# Designing a minibinder for ribosomal protein L14

The target is fungal L14, a protein of the large (60S) ribosomal subunit.

Target sequence: MAKSTFKRFAEAGRVVVINYGPDANKIAVIVDIIDHNRALIDGPTTGVPRQELSFRRMVLTGLKVKNLPRNSKTGHLKKLMEEQKTEEVWQQTAWSKKIVQRETRANLTDFERFQVAHHQLVRSRQIRNNAAKLLKAQKASA

The site spans helices toward the target's C-terminus and a neighbouring patch of strands and loops. The binder has 88 residues in three helices.

Starting binder: SQEELLEMVDLMEDDGLDLIMWAQMEFWDEITEETLEELFRLEYEINIVFQLFEQGEDPVDLIERLIAIFDELFEIVEELEERRRRRQ

All structures and effects on binding here are computed, not measured. Each round changes the parent, the best design so far. Changed residues are always the binder's, and the partners they touch are the target's.

## Round 1

Q: Leu36 to Phe comes with Glu64 to Arg. Leu36 rests on target Lys7, and Glu64 forms a salt bridge with Lys139. Is predicted binding better or worse?

A: Worse. The binder shifts, Phe36 meets Asn19, and Arg64 only grazes Leu135. Salt bridges to Lys139 and Arg102 disappear, which may explain the decline.

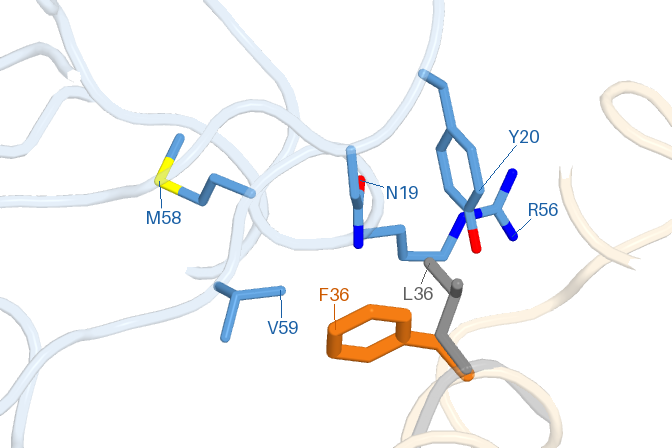
Leu36 to Phe near target Asn19 and Tyr20, with the old side chain gray, the new one orange and target residues blue. In every panel, a dashed line is a polar contact in that particular model; the description keeps to bonds found in a majority of the models.

## Round 2

Q: Gln24 lies on target Val59 and Leu60, hydrogen-bonding to the latter's backbone; Met25 touches Asn19 and Val59. How would you classify Gln24 to Leu with Met25 to Asp?

A: Affinity-reducing, by prediction. The pose moves, Leu24 has no stable partner, and Asp25 brushes Tyr20. Leucine's side chain cannot hydrogen-bond, a plausible part of the cost.

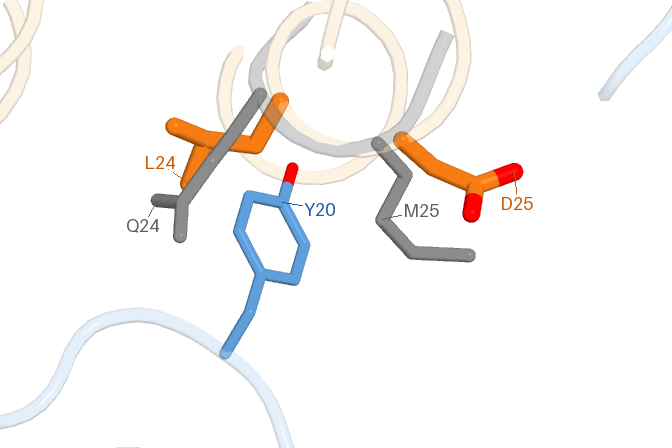
Met25 to Asp and Gln24 to Leu, with target Tyr20.

## Round 3

Q: Asp18 pairs with target Arg102, and Phe50 rests on Ala94 and Lys97. Keep or cut Asp18 to Gln with Phe50 to Asp?

A: Keep; predicted binding improves, and this becomes the parent. Gln18 lies against Arg102, while Asp50 retains Ala94 and forms a salt bridge with Lys97. Binder Glu13 also gains one with Lys98. Better charge pairing with these lysines may be the benefit.

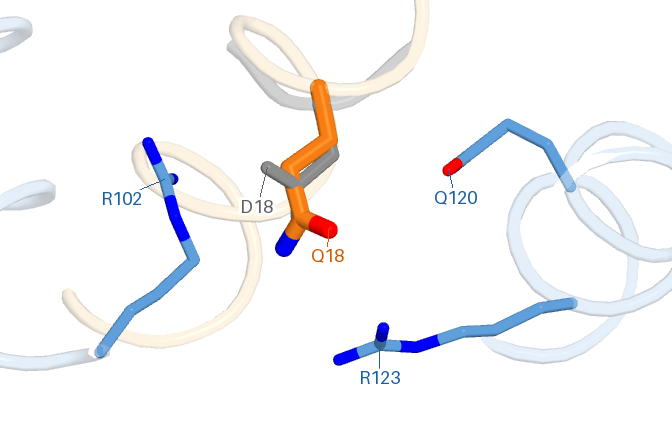
Asp18 to Gln, with target Arg102, Gln120 and Arg123.

## Round 4

Q: Asp14 touches target Lys98 and pairs with Arg102; Asn47 touches Thr93 and bonds to Ala94's backbone. Do Asp14 to Glu and Asn47 to Val help or hurt?

A: They hurt predicted binding. Glu14 reaches both Arg102 and Arg105, but Val47 merely rests on Ala94. Lost hydrogen bonds, there and between binder Asp10 and Lys98, may outweigh the added salt bridges.

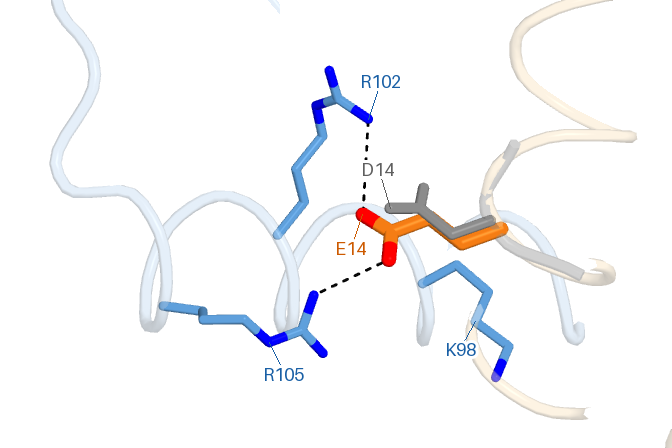
Asp14 to Glu, with target Lys98, Arg102 and Arg105.

## Round 5

Q: Trp22 contacts target Ala117, Gln120 and Leu121, bonding to Ala117's backbone; Met25 touches Asn19 and Val59. What class fits Trp22 to Tyr with Met25 to Gln?

A: Affinity-enhancing in the model, making it the new parent. Tyr22 holds only Gln120. Gln25 keeps Val59 and hydrogen-bonds to Asn19, so an amide may suit this partly polar spot, though neither change is tested alone.

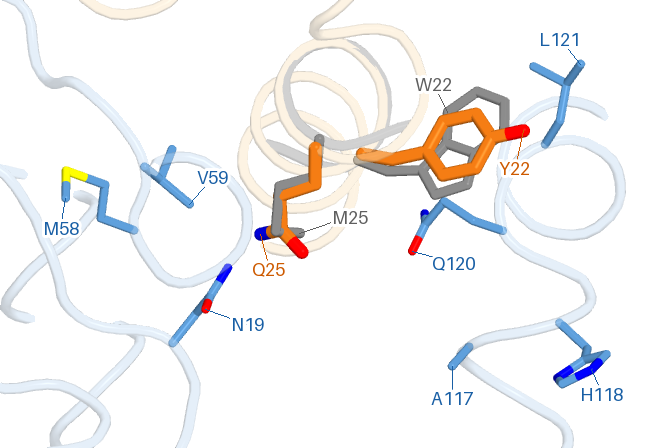
Met25 to Gln and Trp22 to Tyr, with target Asn19, Val59, Ala117 and Gln120.

## Round 6

Q: Gln24 holds target Val59 and Leu60, and Leu36 now touches Lys7, Phe9 and Leu60. What is your call on Gln24 to Arg with Leu36 to Phe?

A: Cut; predicted binding worsens sharply. In a shifted pose, Arg24 skims Asn19 and Phe36 lands on Asn19, Tyr20 and Arg57. As with leucine at 24, losing the bond to Leu60's backbone probably contributes.

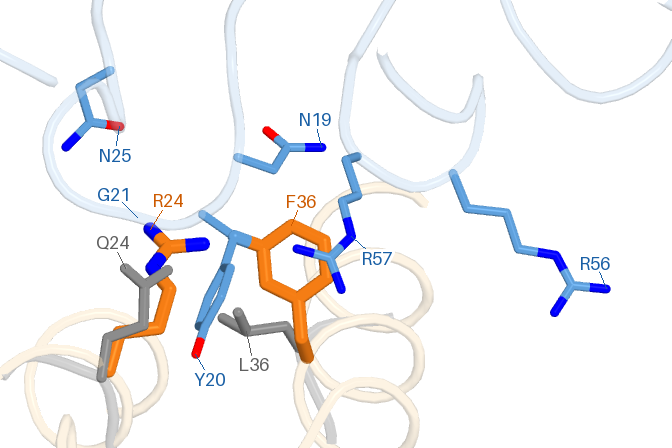
Leu36 to Phe and Gln24 to Arg, with target Asn19, Tyr20 and Arg57.

## Round 7

Q: Leu36 sits against target Lys7, Phe9 and Leu60, while Glu45 has no lasting contact. Is binding better or worse with Leu36 to Phe and Glu45 to Gln?

A: Much worse, as predicted. Neither new residue holds the target, and binder Ile31 and Glu33 lose contacts with Lys7. The ring may lack room in these surroundings.

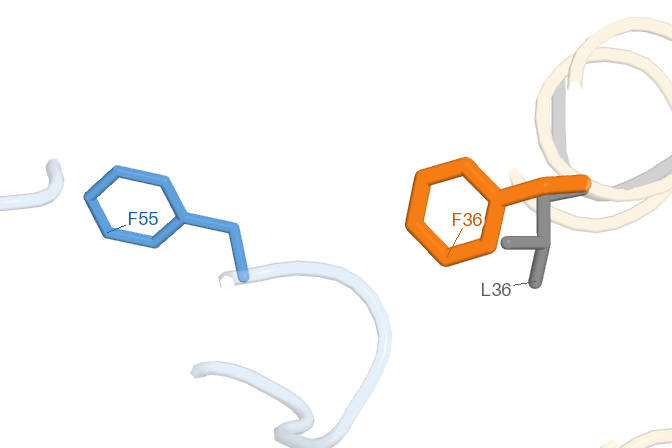
Leu36 to Phe, with target Phe55.

## Round 8

Q: Met21 lies on target Val59 and Trp95; Ile67 lies on Arg128, Ala131 and Ala132. How does Met21 to Lys with Ile67 to Ala classify?

A: Strongly affinity-reducing in the prediction. The binder moves, Lys21 hardly reaches Asn25, and Ala67 keeps only Arg128. Putting charge on one hydrophobic patch while shrinking the cover of another likely weakens both.

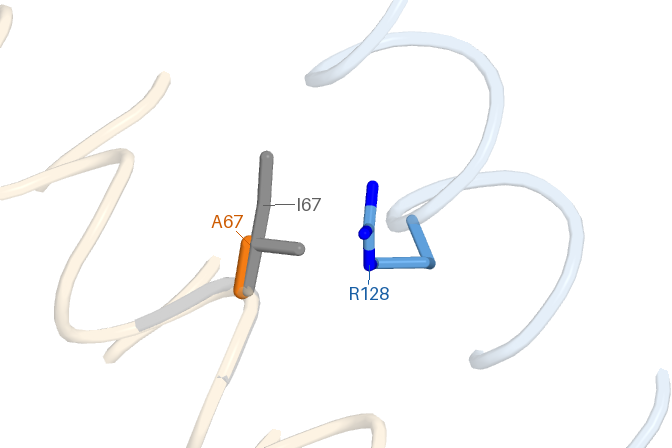
Ile67 to Ala, with target Arg128.

## Round 9

Q: Leu5 touches target Leu134 and Gln138, and Asp29 pairs with Arg56. Keep or cut Leu5 to Arg with Asp29 to Arg?

A: Cut; modelled binding falls steeply. Arg5 keeps both partners and hydrogen-bonds to Gln138, but Arg29 puts positive charge beside Arg56. Repulsion may be why neighbouring binder Trp28 leaves Lys7, Phe55 and Leu60.

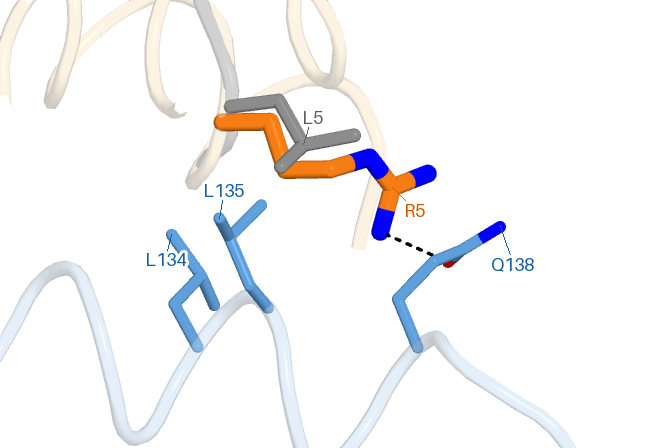
Leu5 to Arg, with target Leu134, Leu135 and Gln138.

## Round 10

Q: Phe40 covers target Phe9, Leu60, Thr61 and Gly62; Asp50 touches Ala94 and pairs with Lys97. Are Phe40 to Ile and Asp50 to Phe better or worse?

A: Neither; predicted binding is about equal, and the parent stays. Ile40 retains only Phe9, while Phe50 lies along Ala94, Lys97 and Lys98. Gains and losses may cancel, and the salt bridge at 50 seems dispensable here.

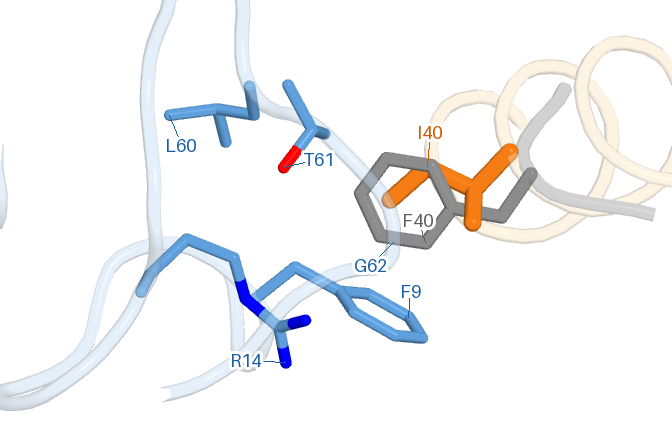
Phe40 to Ile, with target Phe9, Leu60, Thr61 and Gly62.

## Round 11

Q: Leu5 contacts target Leu134 and Gln138; Asn47 contacts Thr93 and Ala94's backbone. Can you classify Leu5 to Tyr with Asn47 to His?

A: It is predicted to be affinity-reducing. Tyr5 keeps both partners, and His47 keeps the backbone bond but loses Thr93. Links to Gly62 and Lys139 vanish elsewhere, though the contacts give no clear cause.

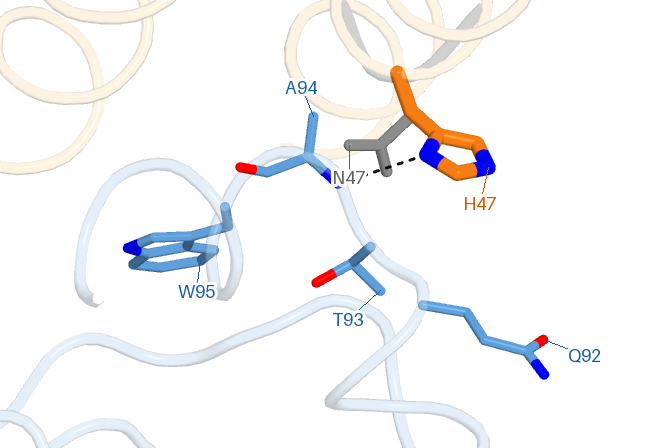
Asn47 to His, with target Thr93, Ala94 and Trp95.

## Round 12

Q: Ile31, in a binder loop, touches target Lys7, and Val60 touches Leu135. What is the call on Ile31 to Met with Val60 to Phe?

A: Indifferent; computed binding is flat, so the parent stands. Phe60 adds Gln138, while Met31 only brushes Lys7 and Phe9. A gain at one end may offset loosening at the other.

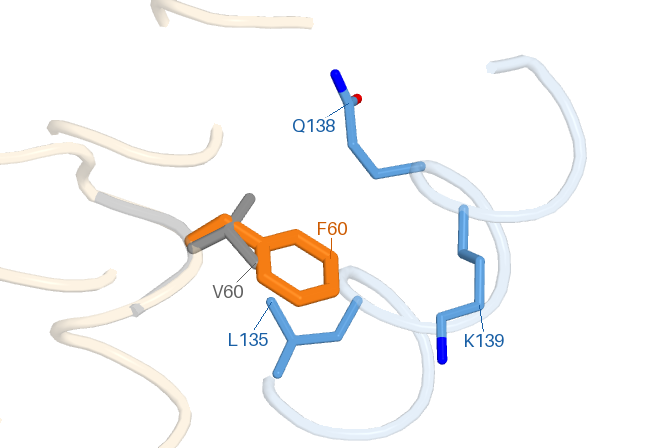
Val60 to Phe, with target Leu135, Gln138 and Lys139.

## Round 13

Q: Gln18 now only skims target Arg102, Val116, Gln120 and Arg123; Val77 rests on Leu121. Do Gln18 to Ser and Val77 to Trp leave binding better or worse?

A: Worse, by prediction. Ser18 hydrogen-bonds to Arg102 and Trp77 adds Ala117, yet binder contacts with Leu60 and Gly62 are lost. The local gains do not explain this outcome.

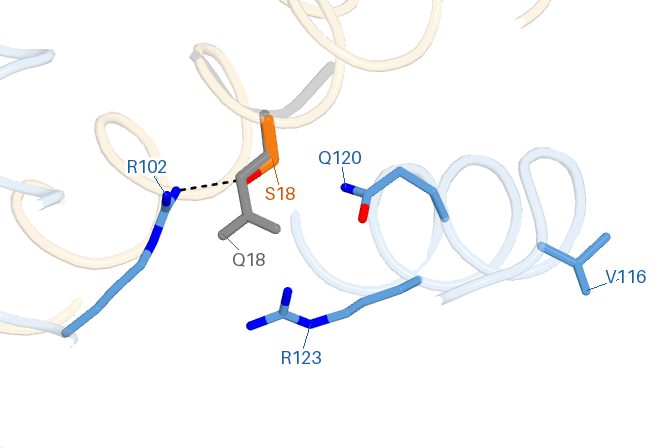
Gln18 to Ser, with target Arg102, Val116, Gln120 and Arg123.

## Round 14

Q: Leu36 touches target Lys7, Phe9 and Leu60; Phe40 covers Phe9 and Leu60 through Gly62. Which class fits Leu36 to Phe with Phe40 to Val?

A: Affinity-enhancing, as modelled, and it becomes the parent. Phe36 settles on Phe9, Arg14 and Leu60, while Val40 touches just Gly62. Every earlier Phe36 variant has Phe40 one helical turn away, so shrinking that neighbour probably makes room for the ring.

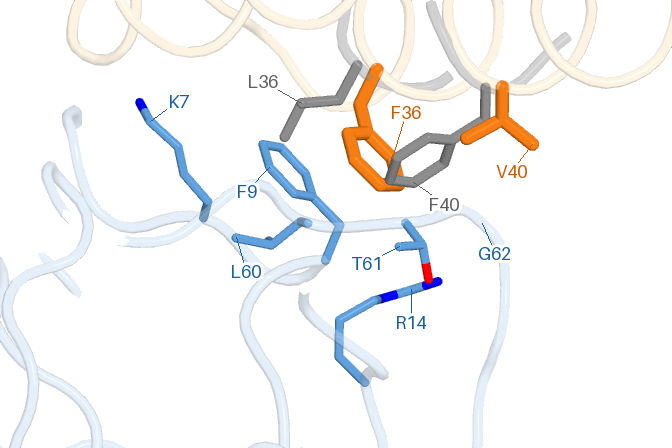
Leu36 to Phe and Phe40 to Val, with target Phe9, Arg14, Leu60 and Gly62.

## Round 15

Q: Gln2 has no stable partner, and Glu13 pairs with target Lys98. Keep or cut Gln2 to Arg with Glu13 to Ile?

A: Cut; expected binding drops greatly. Neither new residue engages, the pose shifts, and binder Asp10 and Asp14 lose contacts with Lys98. The missing salt bridge is the likelier cause.

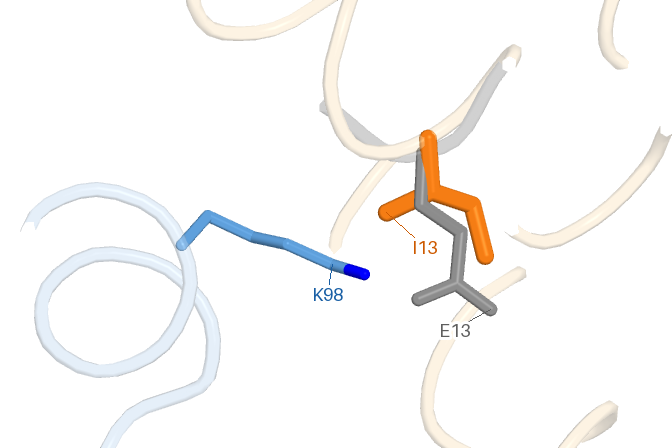
Glu13 to Ile, with target Lys98.

## Round 16

Q: Leu19 touches target Ser124, while Arg86 makes no steady contact. Are Leu19 to Ile and Arg86 to Ala better or worse?

A: Neither; binding is predicted to be similar, and the parent remains. Ile19 still touches Ser124 and Ala86 stays clear, so the interface apparently changes little.

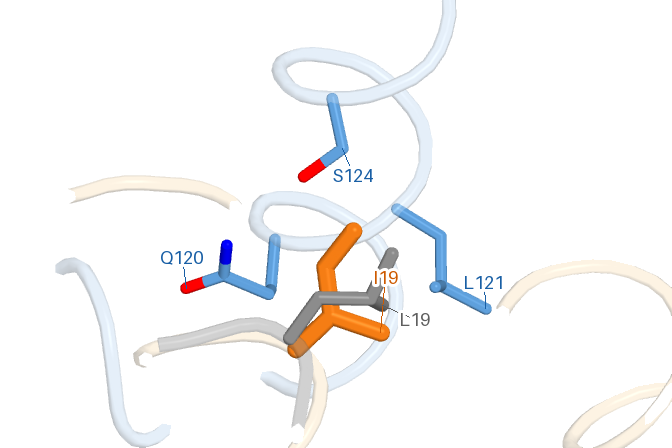
Leu19 to Ile, with target Gln120, Leu121 and Ser124.

## Round 17

Q: Leu11 rests on target Ile127, and Glu13 pairs with Lys98. How would you classify Leu11 to Val with Glu13 to Val?

A: Strongly affinity-reducing in the model. Val11 keeps Ile127, but Val13 finds no partner and the binder shifts. Again its neighbours release Lys98, suggesting that Glu13 steadies this acidic cluster.

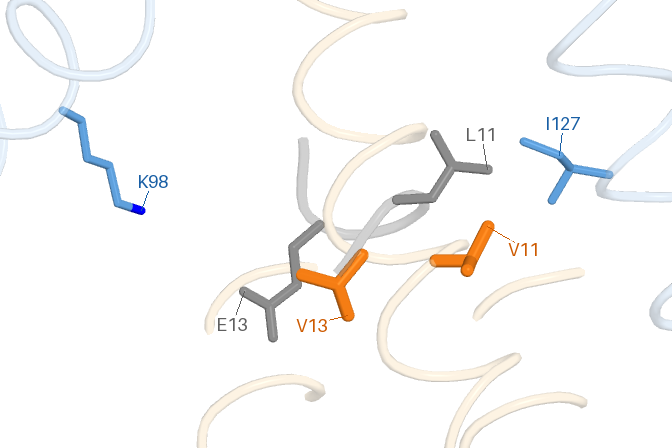
Leu11 to Val and Glu13 to Val, with target Lys98 and Ile127.

## Round 18

Q: Glu4 lies against target Leu134, and Glu13 pairs with Lys98. What is your call on Glu4 to Ala with Glu13 to Ile?

A: Cut; predicted binding is far weaker. Ala4 still meets Leu134, while Ile13 is unengaged and the pose moves. The repeated result with a different companion change points to position 13.

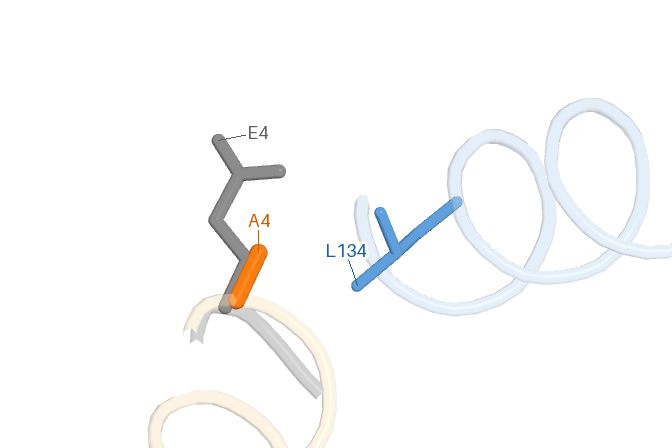
Glu4 to Ala, with target Leu134.

## Round 19

Q: Leu5 contacts target Leu134 and Gln138, and Glu13 pairs with Lys98. Do Leu5 to Ala and Glu13 to Asp leave binding better or worse?

A: Far worse, by prediction, and the binder's placement is too uncertain to read contacts. Aspartate keeps the charge but may be too short for Lys98; alanine also removes hydrophobic surface. Either could be responsible.

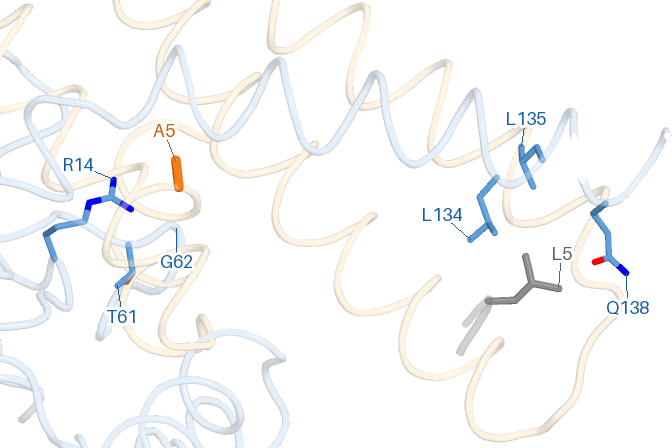
Leu5 to Ala, laid onto the parent's pose, with target Leu134, Leu135 and Gln138.

## What this target wants

The best design comes from round 14 and carries Asp18 to Gln, Trp22 to Tyr, Met25 to Gln, Leu36 to Phe, Phe40 to Val and Phe50 to Asp. It is predicted to bind far better than the start, with a confidently modelled interface.

Final binder: SQEELLEMVDLMEDDGLQLIMYAQQEFWDEITEETFEELVRLEYEINIVDQLFEQGEDPVDLIERLIAIFDELFEIVEELEERRRRRQ

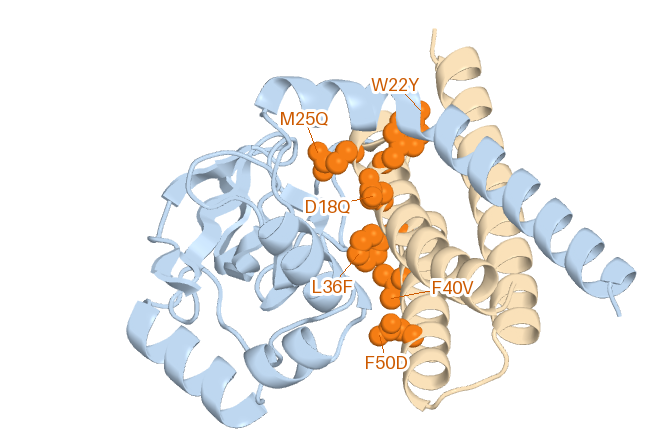
The final complex, with the target pale blue, the binder pale orange and side chains that differ from the start as orange spheres.

The predictions favor acids facing the target's basic helices: binder Asp10, Glu13 and Asp14 around Lys98 and Arg102, with glutamate's length apparently useful at 13. They favor amides at binder positions 24, 25 and 47, hydrogen-bonding to target Leu60, Asn19 and Ala94.

Hydrophobic contacts carry much of the rest: binder Met21 on target Val59 and Trp95, Trp28 on Phe9, Phe55 and Leu60, Leu5 on Leu134, and Ile67 on Ala131 and Ala132. Binder Phe36 fits against target Phe9 when position 40 is small.

Since all changes come in pairs, individual blame is inferred. The predictions nonetheless argue against phenylalanine at both 36 and 40, replacing Glu13 or Gln24, burying charge at 21, and placing positive charge beside target Arg56.